Editing a minibinder against ArsD

Target, the arsenite efflux transporter metallochaperone ArsD from Bacillota: MTTNISSSKQAERPRVQIYDPPMCCPTGLCGPTVDPVLLDIHEAVITLKAEGITVERYMLNSQPYAFFANPEVMKLVREKQMAALPITVVDGRIVKTGAYPTLEELRRELNISQETT

Starting binder, 65 residues: PPDENPNEVFPPIEMEDAMTLVRLILMQMDSVEEVRRWIRRHFGGSPRLTRLFMNALRRVVRAMQ

This is the structural model for those sequences.
């Protein structure tokens, strides 16, 4: 009976949420040429998942509900349209807009949010 | 822990938000009919949201003409 009484369980909320612009697919491998920007973020996500970090990506054309479920994300999209996307959220905080984060940026933001005292 | 369920509670969606999403989707689709299909696929379980987004599409298309 020692410890995690603060809440019964985390609600399966992903620690990293990436809001993609509308696109055919997020991997960078679906067209006739490889898109290295999309491939880089795809591989970063795979790496984090392999480390046990929950990551979800939402494309506007595939998961529109995710966008308006986050009022801060919708505010940016309303104000800046495509220039707001992609948007990266770590533990509920918007940490980057208009470009994808690198793996190192994601690790830094995850480490800040992981501190418990 | 059944207090919050993402599928049961949605923030209010305003016409401006629906129009914003529709604009971005229309930039990626080949036709208005594909955007209608997209609306039905994602919001067809809610007659209210379907009508909101169809009205938003109508407004967006008129503004682009």
């Amino acid at each position: 009976m020692t410890t995690n009484i603060s809440s019964s369980k985390q609600a399966e909320r992903p620690r990293v949420q990436i809001y993609d612009p509308p696109m055919c697919c997020p991997t960078g491998l679906c067209g006739p040429t490889v898109d290295p920007v999309l491939l880089d973020i795809h591989e970063a996500v795979i790496t984090l998942k392999a480390e046990g970090i929950t990551v979800e990506r939402y494309m506007l054309n595939s998961q529109p509900y995710a966008f308006f479920a986050n009022p801060e994300v919708m505010k940016l999209v309303r104000e800046k349209q495509m220039a707001a996307l992609p948007i990266t959220v770590v533990d509920g905080r918007i940490v980057k807009t208009g470009a994808y984060p690198t793996l190192e940026e994601l690790r830094r933001e995850l480490n800040i949010s992981q501190e418990t005292t | 822990p059944p207090d919050e369920n993402p599928n049961e509670v949605f923030p209010p969606i305003e016409m401006e938000d629906a129009m914003t999403l529709v604009r971005l989707i229309l930039m990626q689709m080949d036709s208005v009919e594909e955007v209608r299909r997209w609306i039905r696929r994602h919001f067809g379980g809610s007659p209210r949201l379907t009508r909101l987004f169809m009205n938003a599409l109508r407004r967006v298309v008129r503004a682009m003409q």

All structures and binding effects here were computed, and none was measured.

The site on ArsD combined a hydrophobic surface (Leu60, Pro64, Tyr65, Phe68, Met74, Val77, Met82) with accessible loop backbone around Asn61 and a positive charge at Arg78. The binder's first helix covered much of this surface, its second met the Asn61 loop, and its third reached target Tyr65 and Phe68. Each design was made from and compared with the template, the best design up to that point.

1. L24Y, F43V and L49V changed a residue in each binder helix. Leu24 had touched target Leu60, Gln81 and Met82; Phe43, target Pro64, Tyr65 and Phe68; and Leu49, target Tyr65. The predicted effect on binding was strongly unfavorable. No reliable pose emerged. Tyrosine may have crowded one patch while the shorter valines underfilled another.

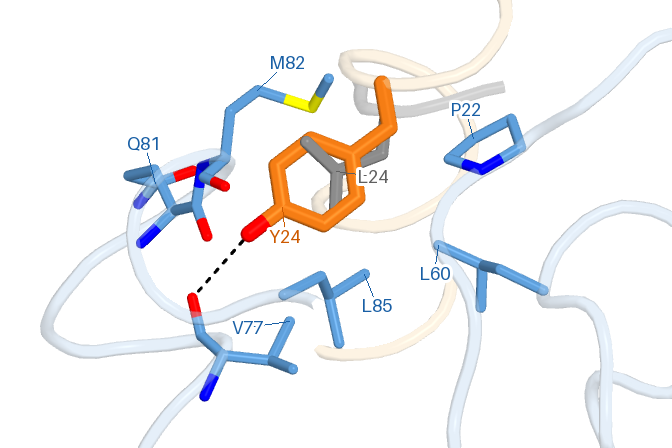
L24Y near target Leu60, Gln81 and Met82, with the old side chain gray, the new one orange and target residues blue. Only one of the repeated predictions is pictured each time, with dashes for its possible hydrogen bonds; some don't hold up in repeat predictions, and the text doesn't count them.

2. D17S replaced a first-helix aspartate that lay against target Met74 and formed a salt bridge with Arg78. What it produced was essentially unaltered predicted binding, and it was not kept. Ser17 touched and hydrogen-bonded to target Arg78, perhaps compensating for the lost charge pair.

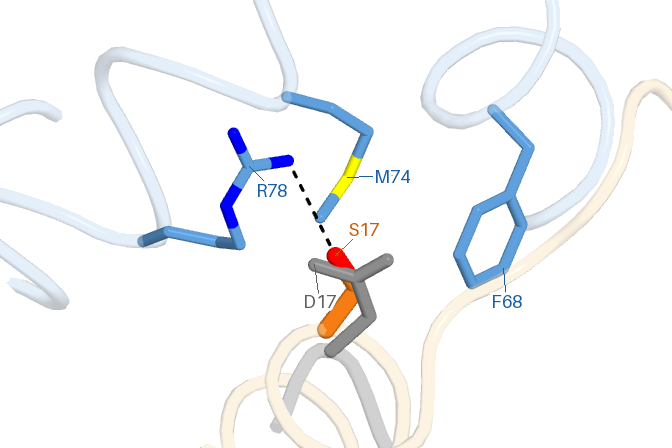
D17S beside target Phe68, Met74 and Arg78.

3. M27P replaced a methionine late in the first helix that rested on target Met82. Relative to the template, predicted binding improved greatly, and this design became the template. Pro27 made no lasting target contact, but binder Trp38 gained packing and a backbone hydrogen bond with target Leu60. Proline's restricted backbone may have reshaped the helix end and seated the binder better.

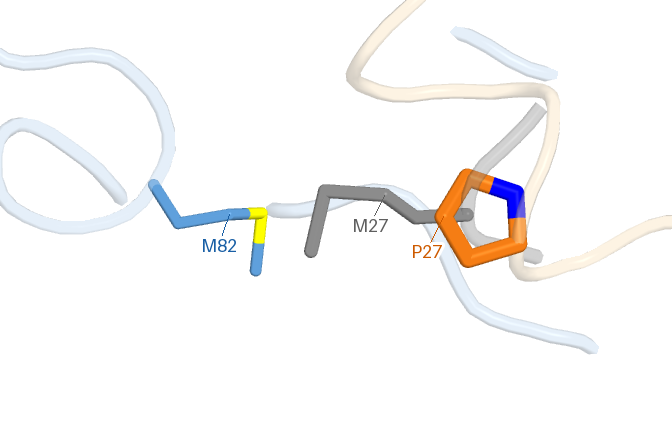
M27P beside target Met82.

4. D17A, T20W and F43W altered binder Asp17 (on target Met74 and Arg78), Thr20 (on target Met74 and Val77) and Phe43 (on target Pro64, Tyr65 and Phe68). The computed effect was strongly unfavorable. The binder could not be placed with confidence. Two bulky indoles and the loss of a salt bridge were plausible causes, but could not be separated.

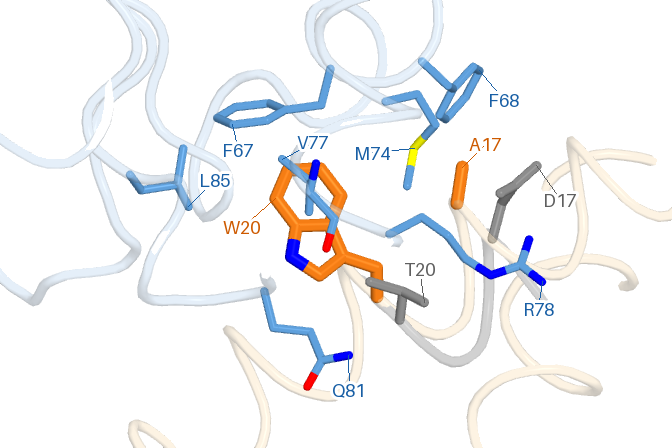
T20W and D17A, laid onto the template's pose, near target Met74, Val77 and Arg78.

5. F10M, I25Q and F53V changed the binder's loop residue Phe10 (on target Tyr65), first-helix Ile25 (on target Leu60 and Asn61) and third-helix Phe53 (on target Phe68). What they produced was weaker predicted binding. Met10 additionally reached target Phe68 and Ala69, Val53 stayed on Phe68, and binder Glu14 paired with target Arg78. However, Gln25 lost target Leu60, and binder Trp38 lost its hydrogen bond there, which may have outweighed the gains.

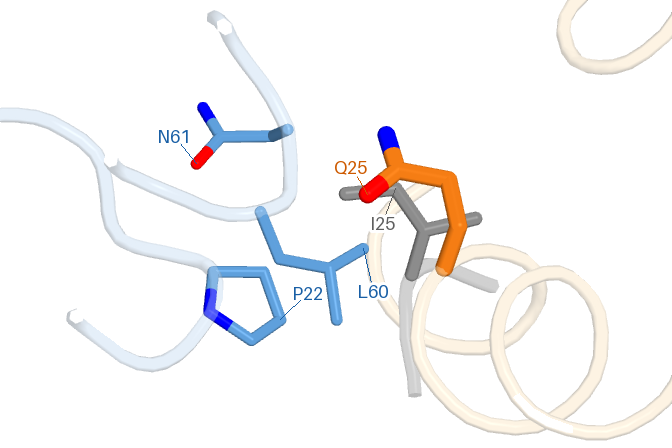
I25Q beside target Pro22, Leu60 and Asn61.

6. E16A, T20M and F53R replaced binder Glu16 (on target Arg78), Thr20 (on target Met74 and Val77) and Phe53 (on target Phe68). Against the template, modelled binding deteriorated sharply. No dependable pose remained. Arginine in a hydrophobic contact could have been costly, though the other edits may have contributed.

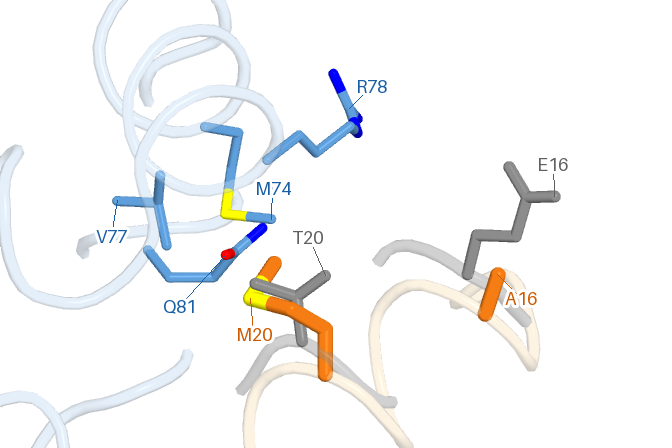
T20M and E16A near target Met74, Val77 and Arg78.

7. L21D and L24S exchanged two first-helix leucines, Leu21 on target Leu60 and Met74, and Leu24 on target Leu60, Gln81 and Met82. The predicted effect was heavily unfavorable. The arrangement of the complex became uncertain, probably because small polar side chains give up water at a cost and cover a nonpolar surface poorly.

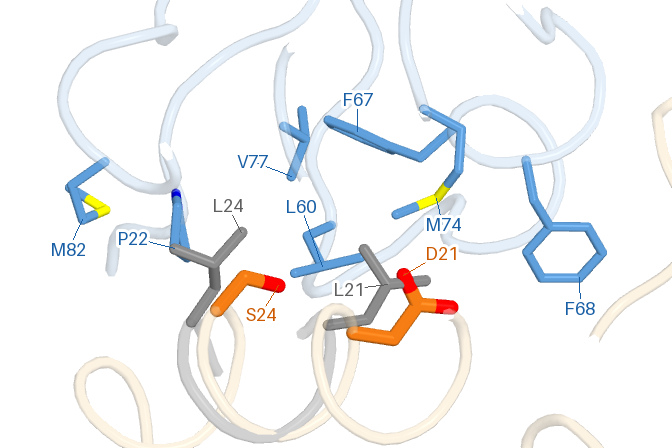
L21D and L24S, laid onto the template's pose, near target Leu60, Met74 and Met82.

8. T20F and I25W put aromatic rings in the first helix, where Thr20 had met target Met74 and Val77, and Ile25 target Leu60 and Asn61. What they produced was much weaker computed binding. There was no trustworthy pose to inspect, but one or both rings may have been too large for this face.

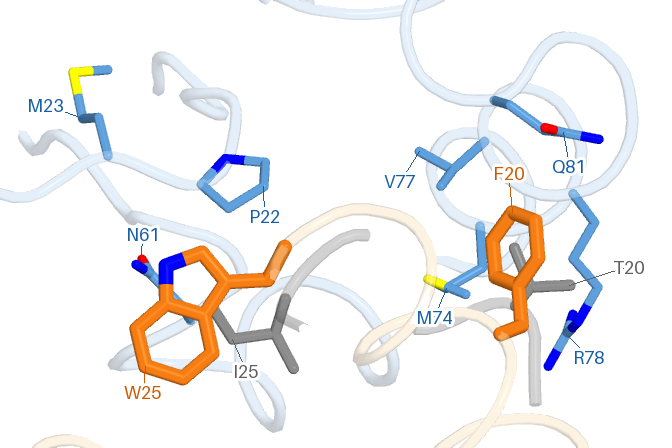
T20F and I25W near target Pro22, Asn61, Met74 and Val77.

9. P11E and I25S changed the binder's loop proline, on target Phe68 and Ala69, and its Ile25, on target Leu60 and Asn61. Relative to the template, predicted binding fell steeply. Glu11 held no steady contact, Ser25 only grazed the old partners, and binder Trp38 lost its hydrogen bond to target Leu60. Reduced nonpolar packing at either position was a likely cause.

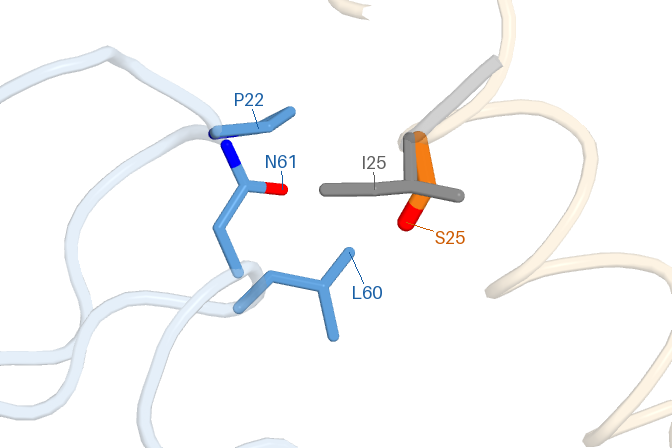
I25S beside target Pro22, Leu60 and Asn61.

10. L24P replaced the first-helix leucine lying on target Leu60, Gln81 and Met82. Its modelled effect was strongly unfavorable. Pro24 touched only target Pro22 and Met82. Binder Phe10 and Pro11 lost contacts, and the bond from Trp38 to target Leu60 disappeared. Proline probably both removed useful packing and distorted the helix, sitting deeper within it than Pro27.

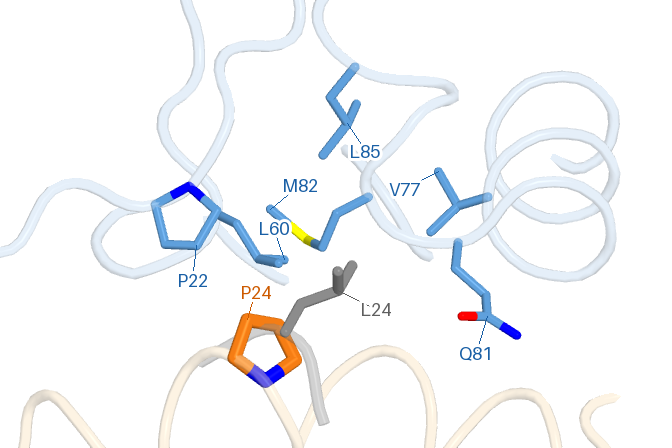
L24P near target Pro22, Leu60, Gln81 and Met82.

11. E16T and I25L altered binder Glu16, on target Arg78, and Ile25, on target Leu60 and Asn61. What they produced was weaker predicted binding. Leu25 kept both partners, while Thr16 hardly reached target Arg78. The lost negative charge or leucine's different branching could have been responsible.

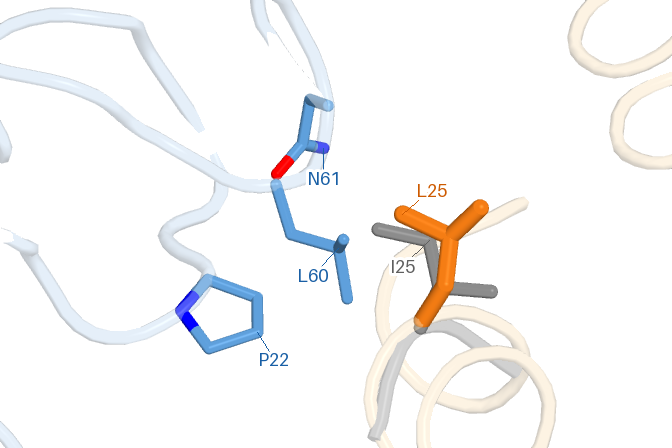
I25L beside target Pro22, Leu60 and Asn61.

12. T20V swapped a hydroxyl for a methyl in the binder residue touching target Met74 and Val77. Predicted binding persisted about unchanged, and the template stayed. Val20 lay against target Val77 and Arg78, suggesting that a similar shape served as well without the hydroxyl.

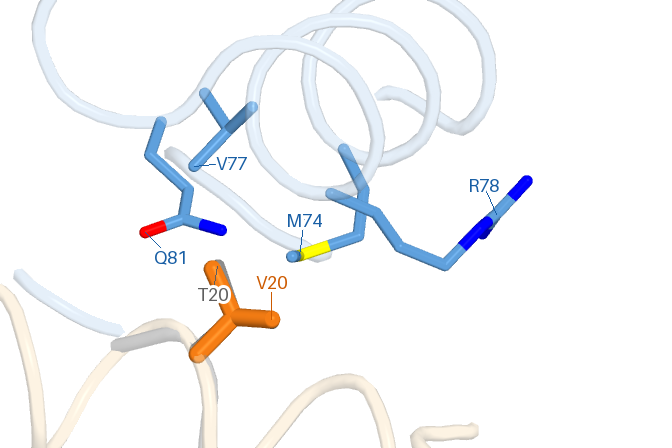
T20V near target Met74, Val77 and Arg78.

13. I13E and T20V changed first-helix Ile13, on target Phe68, and Thr20, on target Met74 and Val77. The computed effect was favorable, and both edits entered the template. Val20 again met target Val77 and Arg78, while Glu13 had no stable contact. Binder Asp17 and Leu52 gained target Phe68, and Leu21 gained target Phe67, as binder Phe10, Pro11 and Phe43 shed contacts. Since T20V alone was neutral, I13E seemed to matter, perhaps through this repacking or by attracting target Arg78.

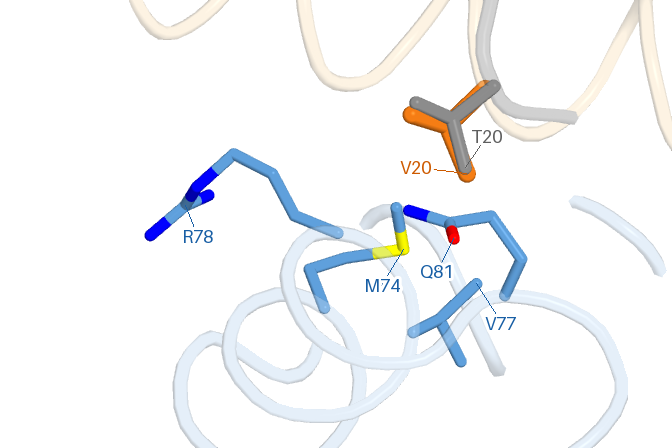
T20V with target Met74, Val77, Arg78 and Gln81.

14. P1N, D3E and D17S changed two N-terminal binder residues without steady target contacts, plus Asp17, which touched target Phe68 and Met74 and paired with Arg78. What they produced was tighter predicted binding, and all were carried forward. Asn1 and Glu3 remained unengaged, while Ser17 kept target Phe68 and hydrogen-bonded to Arg78. These contacts did not explain the gain, and D17S alone had been neutral on an earlier template.

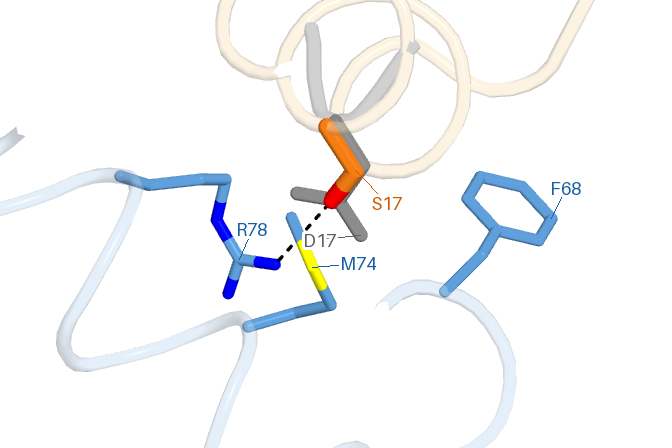
D17S with target Phe68, Met74 and Arg78.

15. F53Y added a hydroxyl to the third-helix ring resting on target Phe68. Relative to the template, predicted binding deteriorated. Tyr53 kept that contact, but binder Trp38 no longer packed against target Asn61. Accommodating the polar group may have shifted the helices.

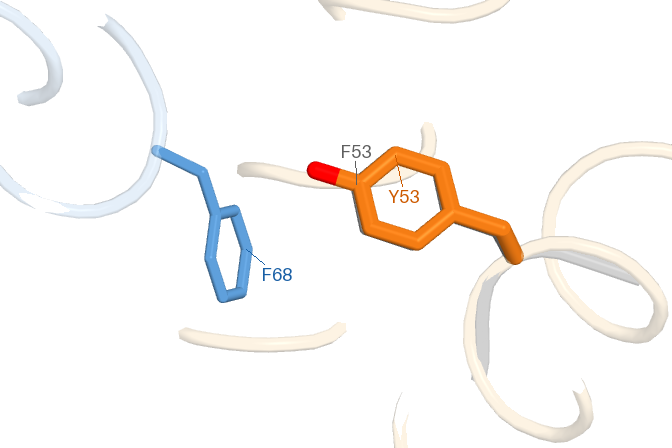
F53Y beside target Phe68.

16. S17G, R36Y and W38F replaced binder Ser17 (on target Phe68 and Arg78) and two second-helix residues. Arg36 had no steady target contact, while Trp38 touched target Leu60, Asn61 and Pro64 and bonded to the loop backbone. The predicted effect was strongly unfavorable. Gly17 scarcely met the target, and Tyr36 stayed unengaged. Phe38 kept target Asn61 and Pro64 but, lacking the indole NH, made no hydrogen bonds. Binder His42 lost its bond to target Asn61, and binder Glu13 and Leu21 lost contacts too. A loosened hold on the loop and glycine's flexibility may both have contributed.

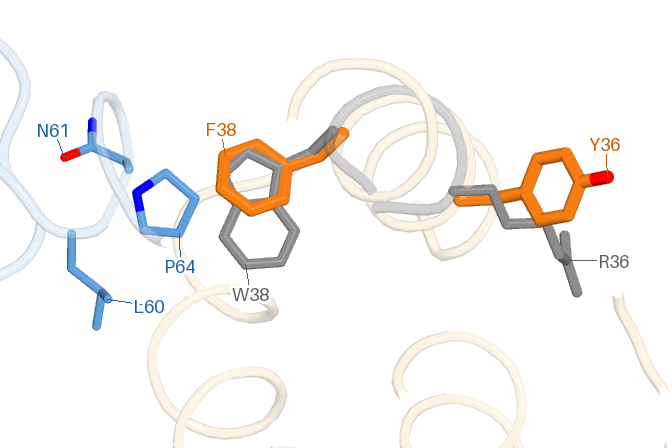
W38F and R36Y with target Leu60, Asn61 and Pro64.

Design 14 was the best overall, carrying P1N, D3E, I13E, D17S, T20V and M27P. It was predicted to bind far better than the start, with a confidently modelled interface in which Glu13 formed a salt bridge with target Arg78.

Final binder: NPEENPNEVFPPEEMESAMVLVRLILPQMDSVEEVRRWIRRHFGGSPRLTRLFMNALRRVVRAMQ

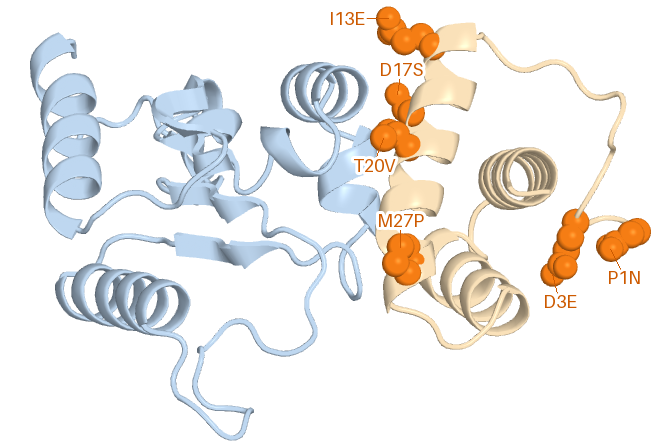
The final complex, with the target pale blue, the binder pale orange and side chains that differ from the start as orange spheres.

For this target, the predictions favored an aliphatic face on the binder's first helix, with Leu21, Leu24 and Ile25 around target Leu60 and a compact valine or threonine at position 20. They favored binder Trp38 and His42 as hydrogen-bonding rings against the backbone of target residues 60 to 62, and hydrophobic binder Phe43, Leu49, Leu52 and Phe53 over target Pro64, Tyr65 and Phe68. Near target Arg78, the preferred binder residues were acidic or small and polar: Glu13, Glu16, and serine or aspartate at 17. Proline was favored at binder position 27 even without a steady contact.

Single edits argued against proline at binder position 24 and tyrosine at 53. With less certainty, because they were tried only in combinations, the predictions also disfavored bulky residues at 20, polar residues at 21 and 24, and the replacements tried for binder Ile25, Trp38 and Phe43.